# Side-chain chemistry of a minibinder against an OmpH family protein

A largely helical surface that mixes exposed methionine, leucine and phenylalanine with polar and charged residues poses a double problem: a binder must cover the nonpolar patches while accommodating the charges and hydrogen-bonding groups between them. Here that surface belonged to an OmpH family outer membrane protein from Verrucomicrobiae. All structures, and the binding outcomes drawn from them, were computed rather than measured.

Target sequence: MMQMIRRLIAVAVAALCVGNAMAQDTKLKIATVDMQQLFKAYYKTAEVQEQLSLQQEKIKKLNEEKSEPIRKMTVELEALKQQYEDSSLSEAKKQAAYQAHQMKFNQGVQMNREREEFLQRRIRALNEHSLKFMQDILGDLRDIVTEYSKAEGYDHVIDKTATSTSQINVLLYSKDASDITSSILKNLNKEQPEASKAAPDSDQ

Starting minibinder, 69 residues: SEIERLLEKLKKTKNSGKRKQIIQKLYQLAIQEYQSGAISLEEIEETFKEMMEALKAYLTSDDTLKIFQ

Modelled complex:
Amino acid sequence: MMQMIRRLIAVAVAALCVGNAMAQDTKLKIATVDMQQLFKAYYKTAEVQEQLSLQQEKIKKLNEEKSEPIRKMTVELEALKQQYEDSSLSEAKKQAAYQAHQMKFNQGVQMNREREEFLQRRIRALNEHSLKFMQDILGDLRDIVTEYSKAEGYDHVIDKTATSTSQINVLLYSKDASDITSSILKNLNKEQPEASKAAPDSDQ
Amino acid sequence: SEIERLLEKLKKTKNSGKRKQIIQKLYQLAIQEYQSGAISLEEIEETFKEMMEALKAYLTSDDTLKIFQ
């Protein structure tokens, strides 16, 4: 009698577990996210844009430092030209001014070539930094969305802003309740250092 | 496209503050179109190259140094 009762209780418990599992296992959990909104709100986006701007200003300053001695040479070249074109000077003095002009002109050509090669190298490096920073930010955002989605039990997350080859949004419709953008935004910048936040006098 | 329009405007703009604004807008738009899949990785790389060529042209536009070219 007790053995039959234990078997009946075990069967009833097993049947309840099977029924509950079947009822809960019928849905995919799918979210949508606005990746463009995340990119704009991410604190590294503004930091990278400012860092790239500072690198451009540094290149501009270094170019001016290289340009200044070359500009001074254009003034000296004009003075030398006025000497070898001055009919009141001796032939020896005019020929010396002409030769000095040619030497200084060749020096200016070489210095200007070196300046242009420097700019090409620095601008190439800036372009490489721009691409790396973009890829790093987009990688960070993908990781953040992935971590959140795993923790919340989502099976798939779809970027709301994705377009087809016809440039129409791939998602024709989604419920607002599927959108996790606001939930991700709440903690998007949790790793932002306090020093990198806008200071009270940044408006100056 | 808006990117092409801003690239042409960048080539003609001399004010450094206005150039900064155009460059920031170009980065934003190029990345936005890349995220959506409207442009490829190669197309965003080309956009960045054109921005850099515009920067080089701006920095080398000093007429006093053309005597040495």

The binder met the target mainly through its helices 2, 3 and 4. Every mutation was made in the binder, and each mutant was compared with the template, meaning the best design up to that point.

## Helices 2 and 3 along the target

The L41N/F48V mutant was predicted to bind far more weakly than the template. In helix 3, binder L41 had only grazed target Q135, whereas F48 had rested against target S130, L131 and M134. The mutant could not be placed reliably. Valine was plausibly too short to replace the ring, although L41N may have contributed.

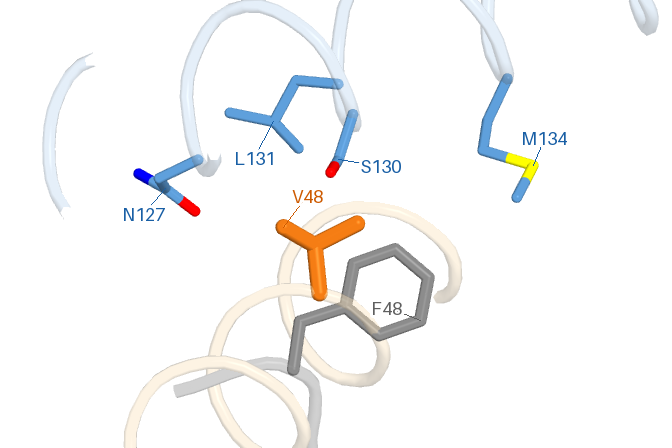
F48V is shown with the old side chain in gray, the new one in orange, and target N127, S130, L131 and M134 in blue. Throughout, dashed lines are the polar contacts of just the one model drawn; some don't hold up in repeat predictions, and the text doesn't count them.

Changing the binder by S36N and L59F greatly impaired predicted binding. S36 in helix 2 had hydrogen-bonded to target T163, while L59 in helix 3 had lain against target K60 and made a backbone hydrogen bond with target N63. Either larger side chain might have crowded its site, but no dependable model emerged to show this.

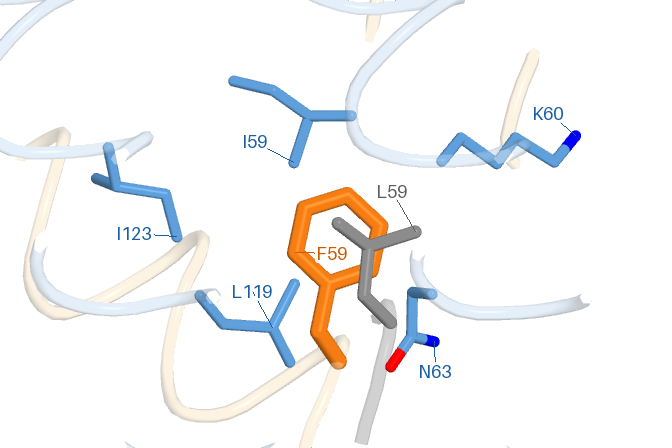
L59F is shown with target I59, K60, N63, L119 and I123.

For Q32E, the predicted outcome was a large gain of affinity, and this mutant became the template. The helix 2 residue kept its packing and backbone hydrogen bond with target Q36 and added contact with target F39. Binder Q24 gained a backbone hydrogen bond with target Q49 and binder I31 reached target L138, while binder Q69 lost its bond to target E116. Glutamate adds a negative charge with little change in shape, which may have suited nearby target K40, although this model showed no salt bridge between them.

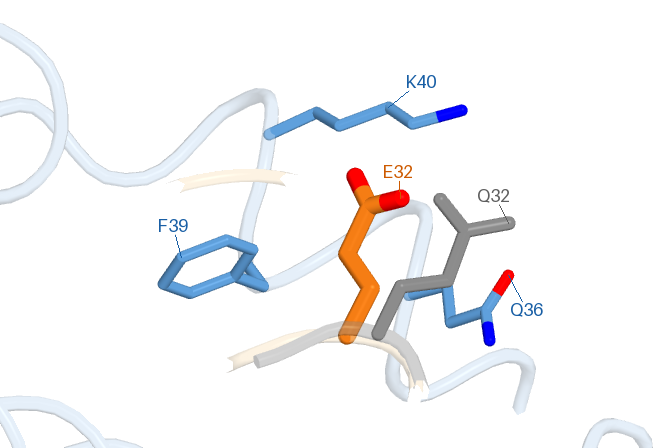
Q32E is shown with target Q36, F39 and K40.

The T60S mutant paralleled the template in predicted binding and was not retained. T60 in helix 3 had only brushed target R115 and L119. Serine made a backbone hydrogen bond with target R115, as did binder L59, but threonine's methyl group appeared to matter little.

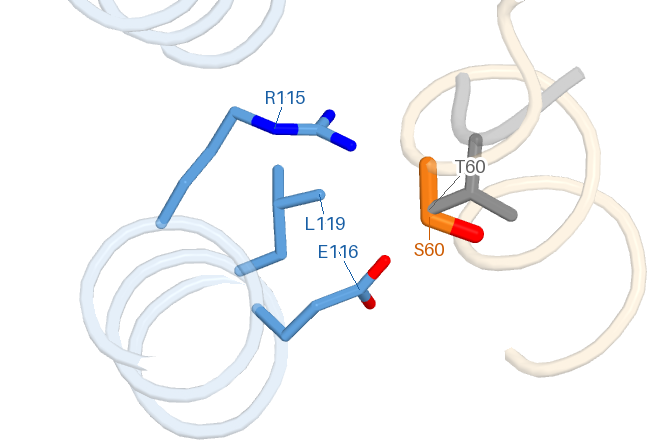
T60S is shown with target R115, E116 and L119.

Introducing Q28M and E45M sharply impaired computed binding. In helix 2, M28 packed against target F39 and T45, where glutamine had made only glancing contacts. Position 45 in helix 3 remained at the fringe of target L131. The contacts did not explain the loss, and neither mutation was tested alone.

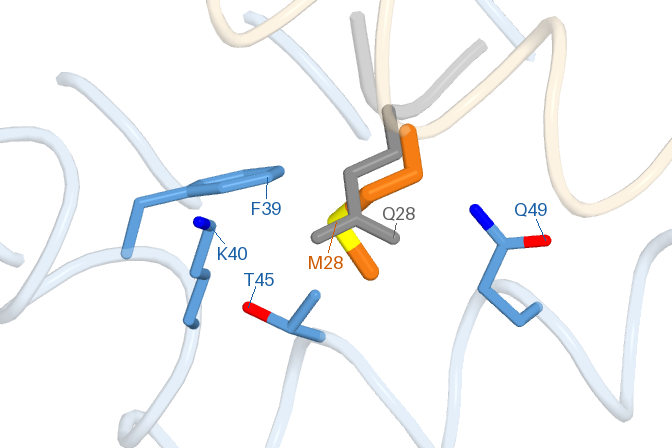
Q28M is shown with target F39, K40, T45 and Q49.

## Side chains across helices 2, 3 and 4

For I31L with L65I, the prediction was a loss of affinity. L31 in helix 2 still touched target F39, M134 and L138, while I65 in helix 4 kept target S67, I70 and R71 but lost R115. New hydrogen bonds formed with target D159 and T74, but binder E32 lost its bond with target Q36. Both mutations merely moved a side-chain branch, suggesting that shape mattered at one or both sites.

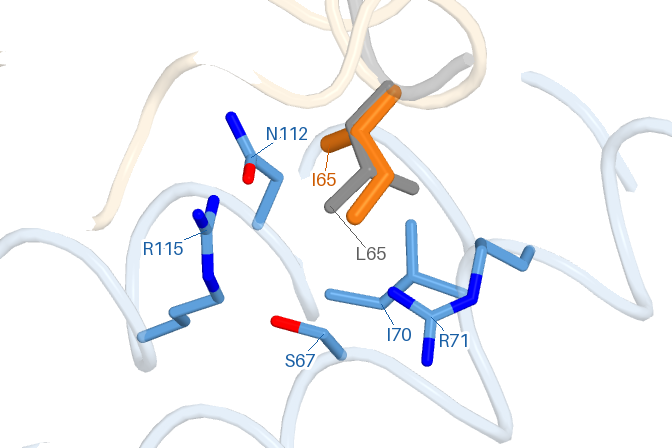
L65I is shown with target S67, I70, R71, N112 and R115.

The Y34L/F48G mutant fell far below the template in modelled binding. Y34 in helix 2 had covered target M134 and L138, and binder F48 had met the same methionine from helix 3. Without the two rings, no reliable complex was obtained. Lost nonpolar packing was a likely cause, and glycine may also have weakened the helix.

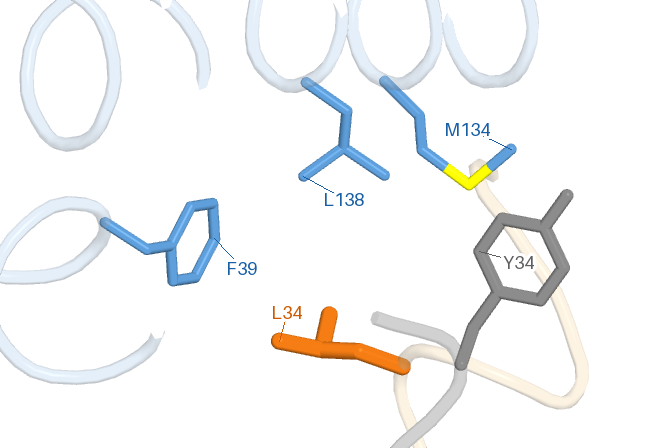
Y34L is overlaid on the template's pose beside target F39, M134 and L138.

When the binder received Y27N and E32Q, predicted binding was severely impaired. Y27 in helix 2 had packed against target L52 and S130 and hydrogen-bonded to the latter, a reach that asparagine probably could not match. E32Q also reversed the earlier favorable mutation, so the cost of Y27N could not be separated. The mutant's placement was uncertain.

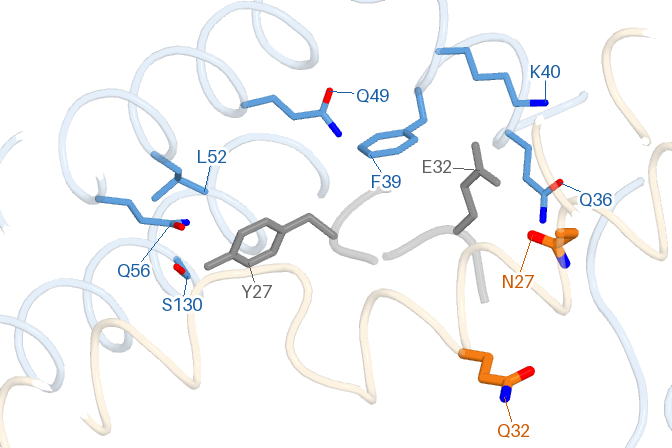
Y27N and E32Q are overlaid on the template's pose near target Q36, F39, K40, L52 and S130.

For Q28D with I31M, the computed outcome was a large loss of affinity. Binder D28 gained a hydrogen bond to target Q49, but binder Q24 lost its own bond to that residue. Binder M31 kept target F39 and M134 while releasing L138, and binder F48 lost target M134. The new polar contact apparently could not offset thinner coverage of the nonpolar patch.

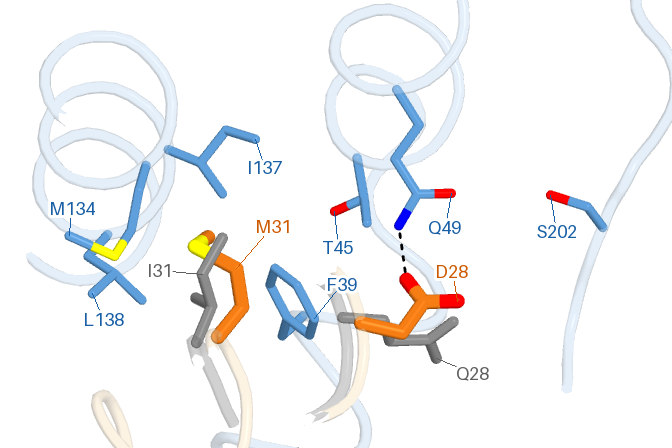
Q28D and I31M are shown with target F39, T45, Q49, M134 and L138.

The Y34E mutant greatly underperformed the template in predicted binding and gave no trustworthy bound structure. This single mutation isolated position 34. A short, charged side chain was presumably a poor substitute for an aromatic ring against target M134 and L138, neither of which could compensate a buried carboxylate.

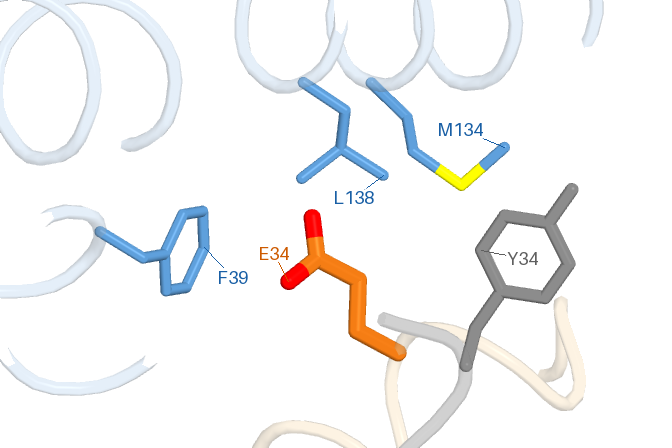
Y34E is overlaid on the template's pose beside target F39, M134 and L138.

## Helix 3 and its surroundings

Changing the binder by Y58R had no net effect on predicted binding, and the template was kept. Tyrosine had only skimmed target K60, and arginine found no consistent partner. Contacts gained elsewhere, including binder E45 with target L131, brought no clear benefit. Position 58 seemed peripheral.

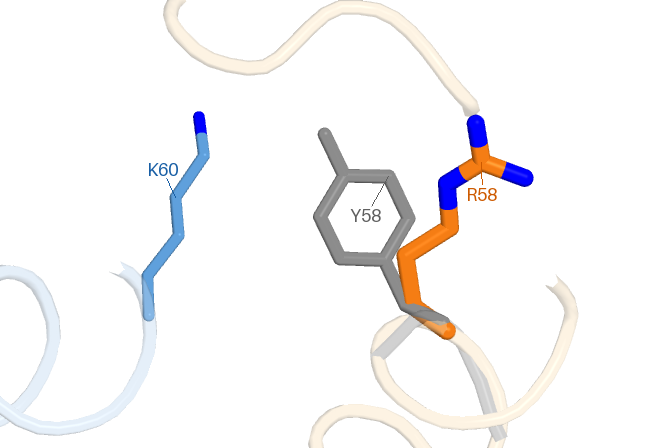
Y58R is shown with target K60.

For F48M, the predicted outcome was a large loss of affinity. The template's packing against target S130, L131 and M134 gave way to an uncertain complex. Because methionine is also sizeable and nonpolar, the result suggested that this site needed the flat, rigid surface of phenylalanine.

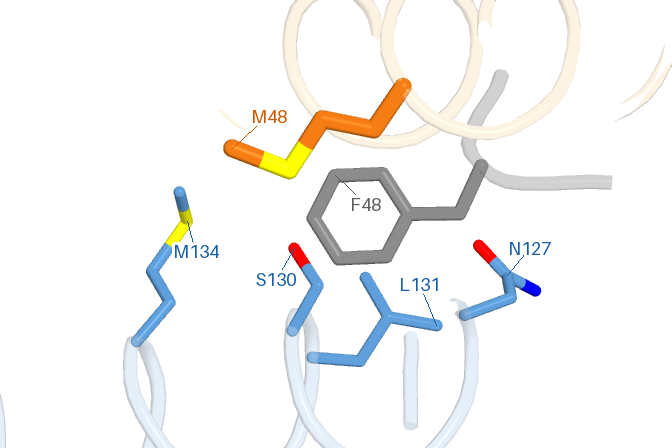
F48M is shown with target N127, S130, L131 and M134.

The K25A/K56M mutant outperformed the template in predicted binding and replaced it, carrying Q32E forward. Position 25 in helix 2 had no stable target contact before or after. In helix 3, K56 had packed only against target I123, whereas M56 also reached target E116 and L119, and binder Q69 regained its hydrogen bond to target E116. An uncharged, flexible chain plausibly suited the target's leucine and isoleucine, but alanine may have helped by stabilizing its helix, and the two effects were not separated.

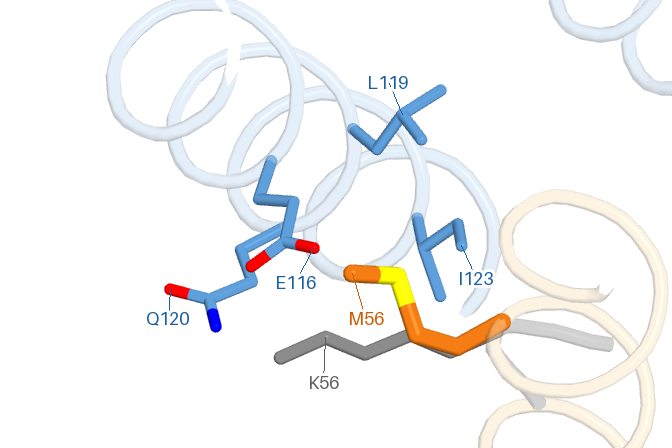
K56M is shown with target E116, L119, Q120 and I123.

Introducing F48L into the new template strongly impaired modelled binding. Leucine still touched target S130, L131 and M134, but binder Y34 lost its contact with that methionine. Keeping the same neighbors was thus insufficient, and phenylalanine may also have supported the packing of helix 2.

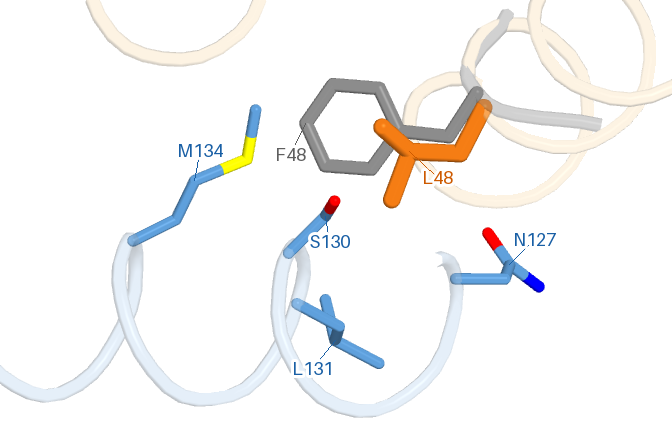
F48L is shown with target N127, S130, L131 and M134.

For T60S on this template, the prediction was again essentially unchanged affinity, and threonine was kept. Serine once more replaced marginal contacts with a backbone hydrogen bond to target R115. Binder T64 gained contacts with target R71 and T74, while binder F68 lost target T74 and binder Q69 lost target E116, shifts that may have cancelled out.

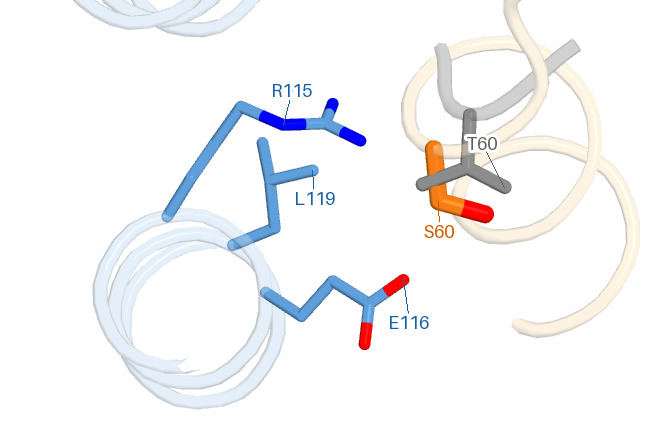
T60S is shown with target R115, E116 and L119.

## The aromatic residues of helices 2 and 3

The Y34K/K49Q mutant was expected to bind far less well than the template and could not be positioned with confidence. K49 in helix 3 had scarcely reached target N127, so the likelier cause was the charge introduced beside target M134 and L138. This agreed with Y34E, although a contribution from K49Q remained possible.

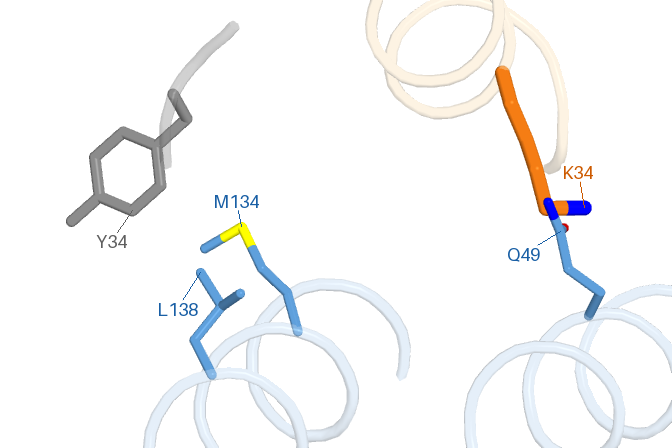
Y34K is overlaid on the template's pose beside target Q49, M134 and L138.

Changing the binder by Q28S and Y34M greatly impaired predicted binding. Binder S28 formed a hydrogen bond to target Q49, which glutamine had only grazed, while binder M34 held target M134 but lost L138. Nonpolar character alone may therefore have been inadequate at position 34. However, every mutant altered at position 28 also fared poorly, always alongside a second mutation.

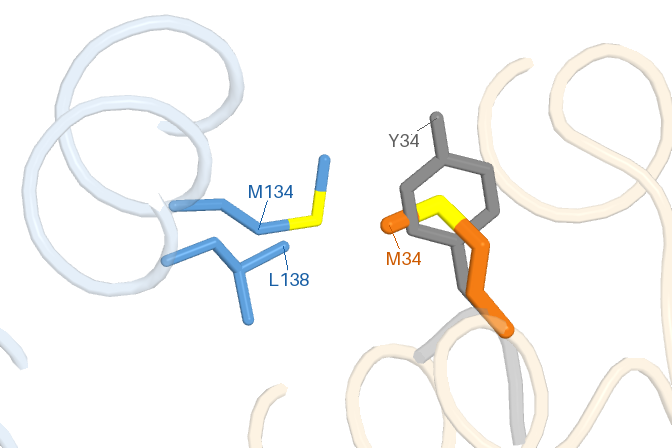
Y34M is shown with target M134 and L138.

For Y27F with F48Y, the computed outcome was a loss of affinity. Lacking the hydroxyl, binder F27 lost its packing and hydrogen bond with target S130 and lay against target V48, Q49 and L52. With an added hydroxyl, binder Y48 kept target S130 and L131 but lost M134. Either change could have been responsible, even though both rings were preserved.

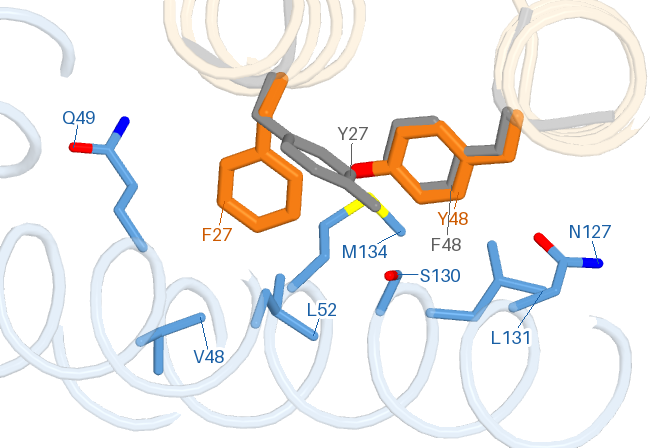
Y27F and F48Y are shown with target V48, Q49, L52, S130, L131 and M134.

## The complete interface

The best design was the K25A/K56M mutant, which also carried Q32E. Its interface was modelled with confidence, and its predicted binding far exceeded that of the starting design.

Final sequence: SEIERLLEKLKKTKNSGKRKQIIQALYQLAIEEYQSGAISLEEIEETFKEMMEALMAYLTSDDTLKIFQ

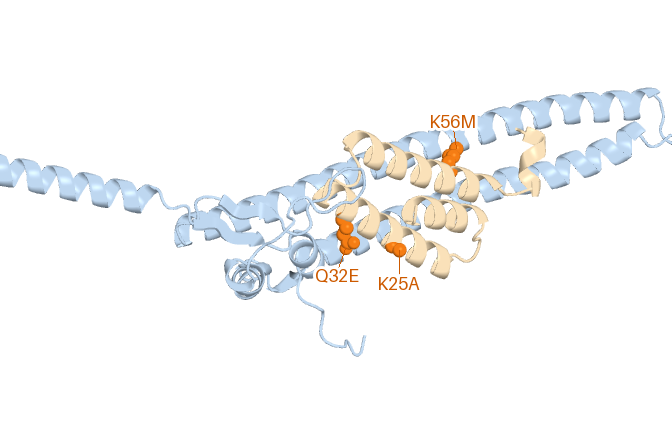
The final complex is shown with the target in pale blue, the binder in pale orange, and the side chains changed by K25A, Q32E and K56M as orange spheres.

The predictions favored a nonpolar core of binder I31, Y34 and F48 around target M134, extending to target F39, L131 and L138. Phenylalanine at 48 and tyrosine at 34 had the strongest support. Beside this core, they favored glutamate at 32, which formed a salt bridge with target K40 in the final model. Paired mutations pointed more tentatively to tyrosine at 27 for target S130, isoleucine at 31, and methionine at 56 for target L119 and I123. Binder F68 packed broadly, and binder K20 and D62 formed salt bridges with target E50 and R71, but none of these was varied.

Binder positions 58 and 60 tolerated the substitutions tried. The predictions argued against charge at 34, nonaromatic replacements at 48, and accepting a new hydrogen bond at the expense of packing around target M134 and L138.